Biochemist: How does a nanobody grip a site that mixes acidic side chains, cysteines, glycine-containing loops and a little hydrophobic surface? The target is a heavy metal transport/detoxification protein from Ectothiorhodospiraceae, possibly one domain of it.

Target: METVRIRIEGMSCAHCEASVREALESLPGVERVVSVSAEDDEAAVEGRPDPAMVAQRLEELGFTGMVTDD

Starting nanobody: QVQLQESGGGLVQAGGSLRLTCALSERISDKYSLGWFRQPPGKEREFVASLNLRRGITHYTDSVKGRFTISRDNAENTLYLQMNSLKTEDTAVYYCAAGGGAAGLIEAYVEYWGQGTQVTVSS

Predicted structure:
Amino acid sequence: METVRIRIEGMSCAHCEASVREALESLPGVERVVSVSAEDDEAAVEGRPDPAMVAQRLEELGFTGMVTDD
Amino acid sequence: QVQLQESGGGLVQAGGSLRLTCALSERISDKYSLGWFRQPPGKEREFVASLNLRRGITHYTDSVKGRFTISRDNAENTLYLQMNSLKTEDTAVYYCAAGGGAAGLIEAYVEYWGQGTQVTVSS
């Protein structure tokens, strides 16, 4: 199972984390959401989601997200 | 807990100006955006303006662009909304808010709200 890291701008608190977690859990290719951290501006998921779909879904919620190359 | 308190509302003639002030009870993390929402009579609350603390970027709803200016005094934990060229449609209860969002403050991610201050613009 591959872990994918996502850089996310605009998360201020727990409400933002919960919204991002729910959105990522619903994306095709995401098997499990490992973490969402407003403190670190980052999320991690297991799976192989399409990076473009990740970015689009987060933008629809009002955040800026980018899958990072690790 | 951060508390937000608005002041500066009142009755003003169309074409006039008002300056709203929002006092924060303590310093807030730069992960937050600060902003203003308003609720016109009989309508849902709507976004007016926001200031992203980390990036210093401002956003305005189209209907106020060029007339309203959001600003902050870091030393005093104070947010301002300068409202010029006021129109009757600007009549609303104005709320100070703090919360999340990358492209502006998003109502669903507001963590702290003020009590609201009434702005009434007469013709």

Structural biologist: Every structure and outcome here is computed, reflecting how good an interface looks in prediction, with no experiment behind it. Numbering is sequential along each chain, without an antibody scheme.

Biochemist: What does K31H/Y109F do to the nanobody?

Structural biologist: Computed binding goes up, making this the current lead. In CDR1, H31 keeps lysine's hydrogen bond to the target's A38 backbone and its packing against E39, but trades a bond to the E39 backbone for one to D41. In CDR3, F109 loses tyrosine's hydrogen bond to the target's L61 backbone, still rests against C16, S19 and F63, and adds H15. Either change could explain the gain.

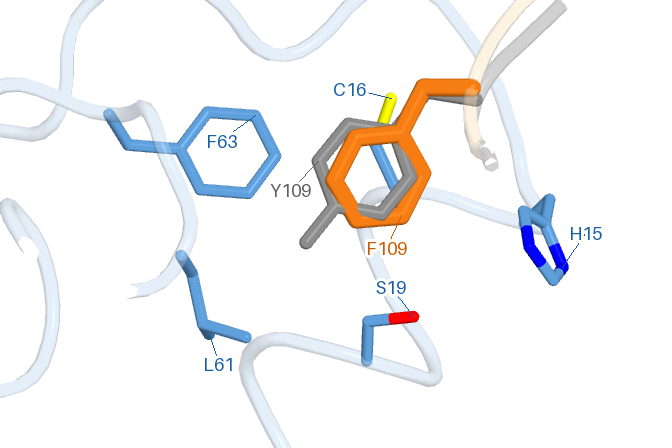
Y109F beside target H15, C16, S19, L61 and F63, with the old side chain gray, the new one orange and target residues blue. Each close-up shows one of several predicted models, with close polar atoms joined by dashes; the text goes by what most predictions agree on, which may be fewer bonds.

Biochemist: From there, what about Y32P/R54Q/F109S?

Structural biologist: Computed binding goes down sharply, leaving no reliable pose. In the current lead, Y32 touches target S12, R54 in CDR2 forms a salt bridge with target D41, and F109 covers the patch around target C16. Removing both rings and the charge probably undermines those contacts.

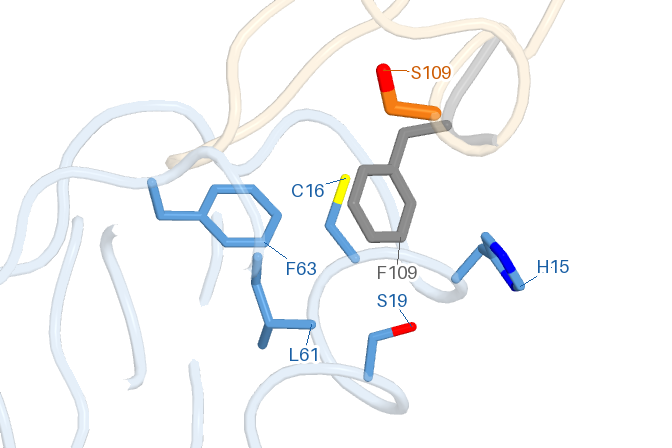
F109S overlaid on the current lead's pose, near target H15, C16 and F63.

Biochemist: And H31R/L105K/F109Y?

Structural biologist: Computed binding drops steeply. Long, flexible arginine may miss H31's bonds to target A38 and D41, while K105 adds charge where leucine has no steady contact. The variant cannot be placed confidently, so that is inference.

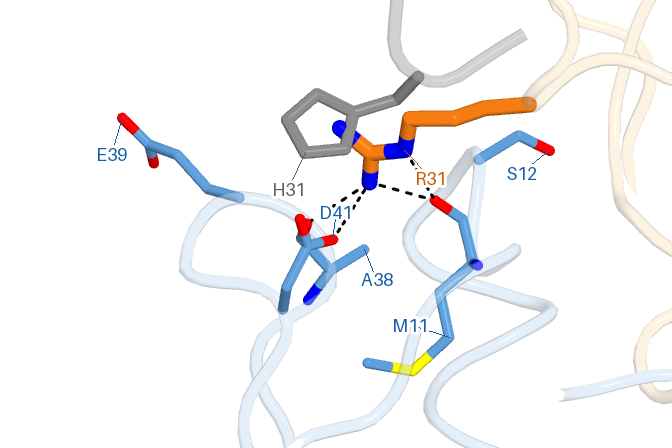
H31R near target A38, E39 and D41.

Biochemist: How does A102G/F109Y fare?

Structural biologist: Computed binding goes far down, and the pose is uncertain. Binder A102 lies against target E9, F63 and T64 and bonds backbone to backbone with G62. Glycine removes the packing methyl group and may loosen the loop, though the restored hydroxyl at 109 could also contribute.

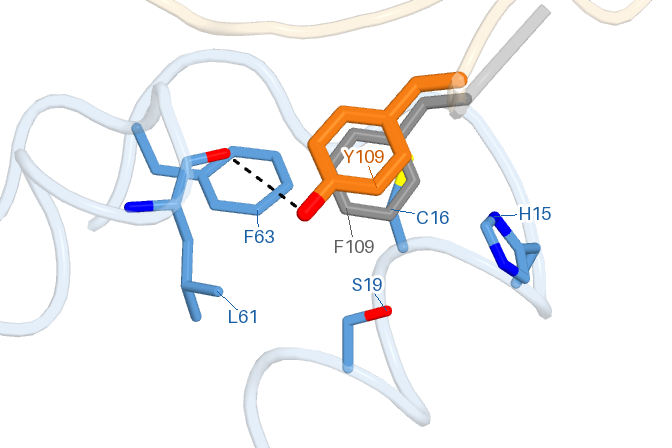
F109Y among target H15, C16, S19, L61 and F63.

Biochemist: What about Y32M/F109Y?

Structural biologist: Computed binding goes down, with no dependable pose. Methionine replaces the ring touching target S12 with a flexible chain. F109Y recurs in these losses, but the starting nanobody docks with tyrosine there, so it cannot simply be declared incompatible.

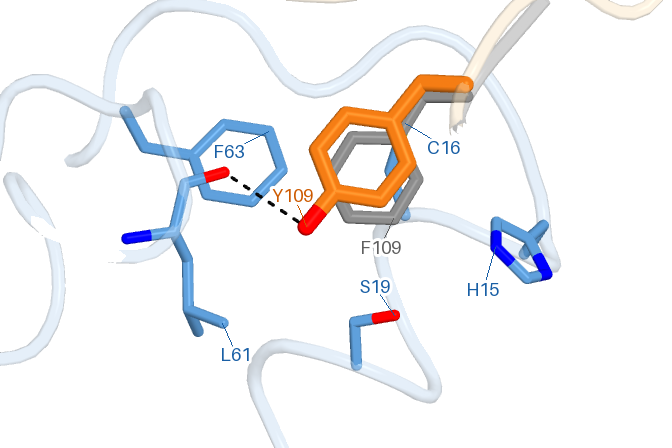
F109Y beside target C16, S19 and F63.

Biochemist: And Y32Q/F109S?

Structural biologist: There is a large fall in computed binding. Polar side chains replace the rings facing target S12 and the C16 patch. Lost packing is a plausible cause, though the new contacts cannot be assigned.

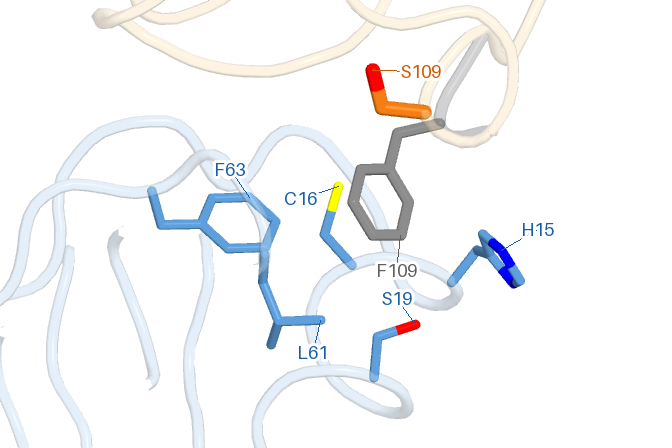
F109S superimposed on the current lead's pose, beside target C16, S19 and F63.

Biochemist: What happens with A102S/A108M?

Structural biologist: Computed binding goes down, and the placement is unreliable. S102 would bring a hydroxyl beside target F63, where shedding water may be costly. Binder A108 bonds to target H15 through its backbone, which methionine also has, so that contact offers no explanation.

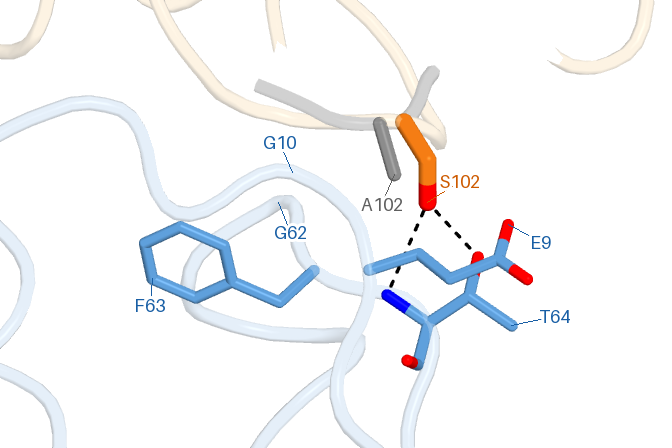
A102S near target E9, G62, F63 and T64.

Biochemist: What happens with R55Y/A102F/I106V?

Structural biologist: Computed binding goes up, and this becomes the current lead. Y55 replaces a salt bridge to target E9 with a hydrogen bond and packing, while binder R54 gains its own salt bridge to E9. F102 keeps alanine's partners, target E9, G62, F63 and T64, perhaps covering them more fully. V106 only grazes target L61 and G62, whereas isoleucine rests on G62. No single change can take the credit.

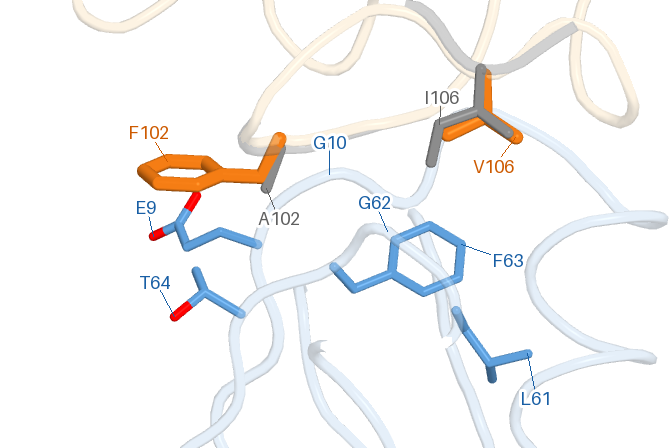
A102F/I106V beside target E9, L61, G62, F63 and T64.

Biochemist: On that background, what does F102S/F109E do?

Structural biologist: It sends computed binding far down, with no trustworthy pose. Both rings that meet target F63 disappear, and E109 would put a charge against a partly nonpolar patch, which is probably unfavorable.

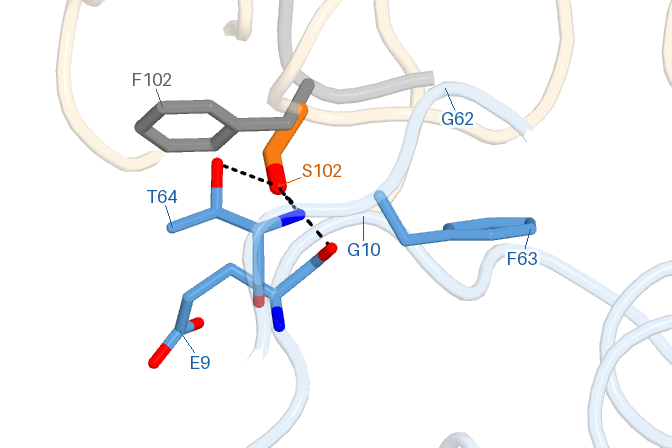
F102S near target E9, G62, F63 and T64.

Biochemist: And G100E/F109W/E111K?

Structural biologist: Computed binding falls heavily. Binder G100 bonds through its backbone to target S12, where a side chain may not fit. Tryptophan may crowd the target's C16 patch, and K111 reverses a charge at the edge of target C13. Without a credible pose, these remain guesses.

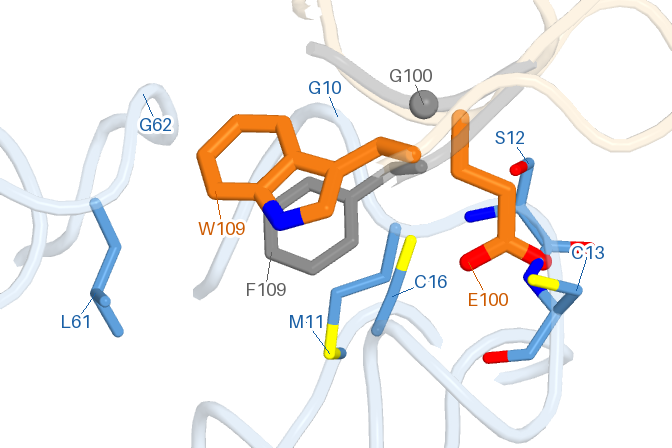
G100E/F109W laid onto the current lead's pose, near target S12, C13 and C16.

Biochemist: How about R54V/F102Y/F109G?

Structural biologist: Computed binding goes down a long way, and the docking is unresolved. Valine removes R54's like-charge encounter with target R7, but also its salt bridges to target E9 and D41. Y102 adds a hydroxyl to a packing ring, and G109 deletes a ring altogether. Those costs seem to outweigh any relief.

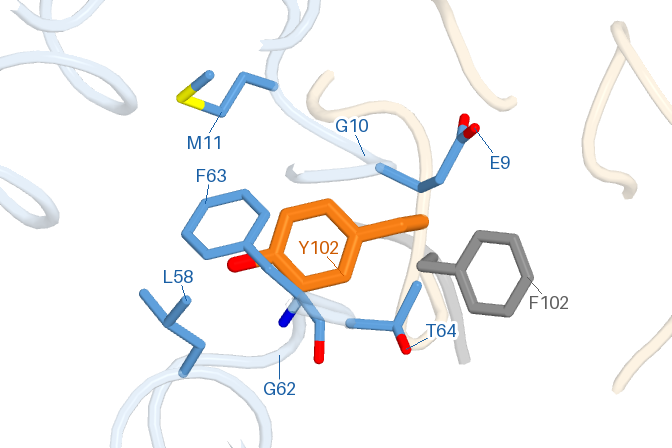
F102Y overlaid on the current lead's pose, near target E9, M11, L58 and F63.

Biochemist: What comes of G100A/E111L?

Structural biologist: A steep drop in computed binding, with no clear pose. Even a methyl group might disturb G100's backbone bond to target S12. Binder E111 only brushes target C13, but losing its charge could matter too.

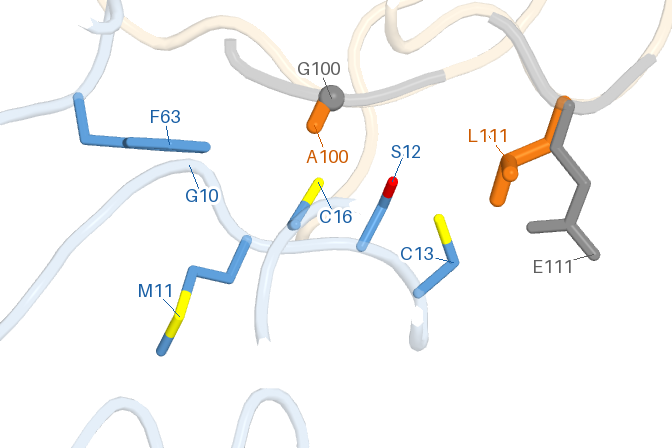
G100A/E111L placed on the current lead's pose, beside target S12 and C13.

Biochemist: And Y55A/G101L/V106I?

Structural biologist: Computed binding goes down sharply, and the pose becomes doubtful. Alanine cannot reproduce Y55's contacts with target E9, and leucine may obstruct G101's backbone bond to target G10. Earlier leads carry I106, making it a weaker suspect.

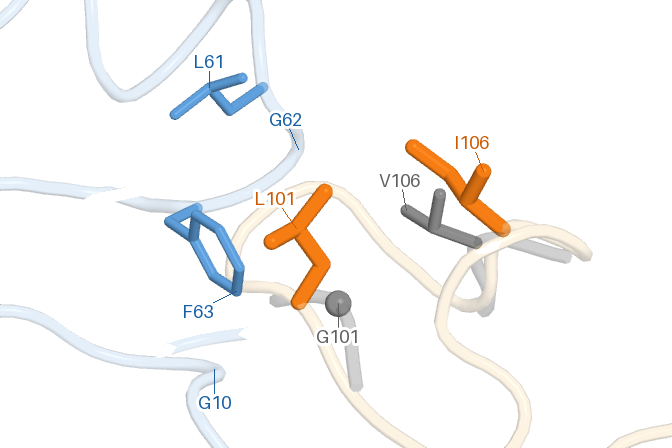
G101L/V106I superimposed on the current lead's pose, near target G10, L61 and G62.

Biochemist: How about G104T/A108I?

Structural biologist: Computed binding goes up, so both changes join the current lead. Neither glycine nor threonine at 104 contacts the target steadily. I108 makes a backbone hydrogen bond to target H15, which A108 has in an earlier lead but lacks in this variant's parent. Beta-branched residues might steady the loop, though the contacts do not establish that.

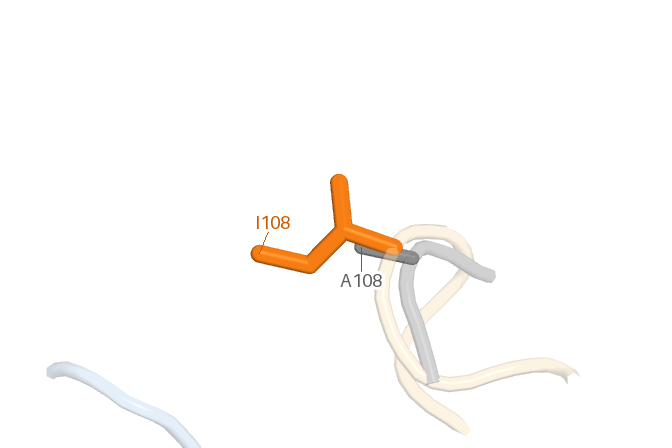
A108I, with no target residue close enough to be drawn.

Biochemist: What does G99F/G101T do to that lead?

Structural biologist: Computed binding falls greatly, leaving no convincing pose. Binder G99 skims target S12, and G101 bonds to the backbone of target G10. Side chains here may prevent the close approach that glycine allows.

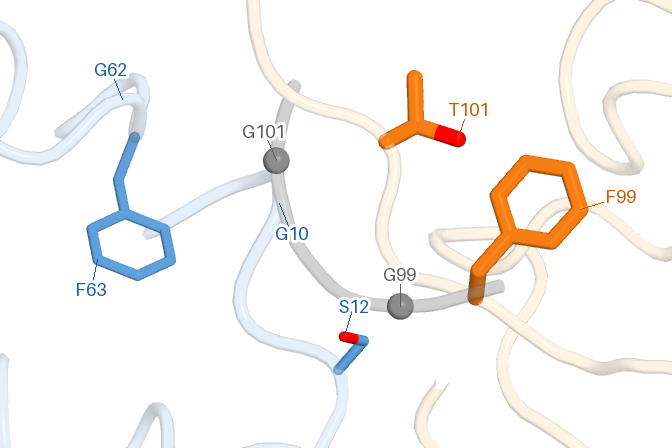
G99F/G101T near target G10, S12, G62 and F63.

Biochemist: And V106I/F109L?

Structural biologist: Computed binding goes far down, and the new contacts are uncertain. I106 enlarges a residue that hardly reaches target L61 and G62. L109 stays hydrophobic, but may lack the flat face needed to span target H15, C16, S19 and F63.

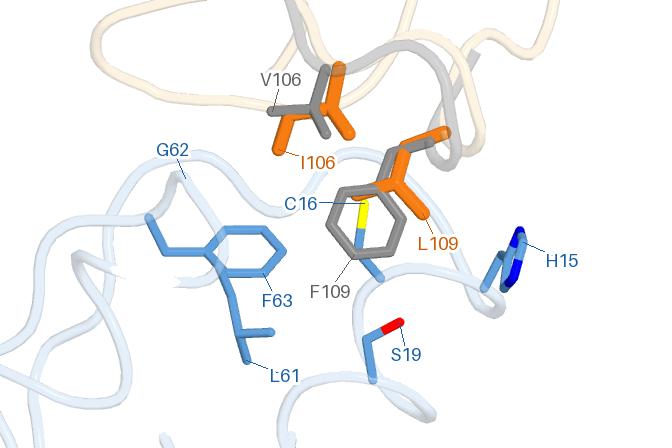
V106I/F109L beside target H15, C16, S19, G62 and F63.

Biochemist: What about R54A/A103G?

Structural biologist: Computed binding drops sharply, with no reliable placement. A54 cannot form arginine's salt bridges to target E9 and D41, a likely cost. Binder A103 makes only glancing contact with target G62, but glycine could also slacken CDR3.

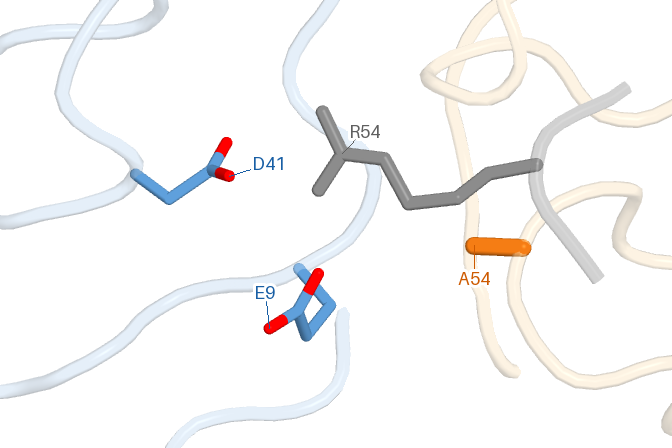
R54A near target E9 and D41.

Biochemist: Which design comes out best overall?

Structural biologist: The one carrying K31H/R55Y/A102F/G104T/I106V/A108I/Y109F. Its computed binding is far above the starting nanobody's, and its interface is predicted with moderate confidence.

Its sequence: QVQLQESGGGLVQAGGSLRLTCALSERISDHYSLGWFRQPPGKEREFVASLNLRYGITHYTDSVKGRFTISRDNAENTLYLQMNSLKTEDTAVYYCAAGGGFATLVEIFVEYWGQGTQVTVSS

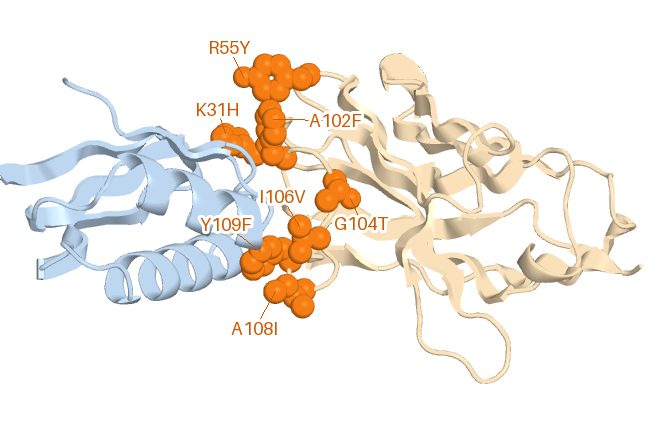
The whole final complex, with the target pale blue, the binder pale orange and side chains that differ from the start as orange spheres.

Biochemist: So what does this target want from a binder?

Structural biologist: The predictions favor phenylalanines at binder 102 and 109, both meeting target F63, with F109 also covering target H15, C16 and S19. For the acidic surface, they favor charge and hydrogen bonding: binder R54 pairs with target E9 and D41, supported by binder H31 and Y55. Binder Y32 supplies a ring against target S12. They also favor glycines at binder 99 to 101, where the backbone approaches target G10 and S12, and the T104/I108 pair further along CDR3.

They disfavor variants that enlarge those glycines, remove R54 or Y32, put glycine or a polar residue at 102, or replace F109, even with leucine or another aromatic. Since every variant combines changes, each preference for a single position remains an inference.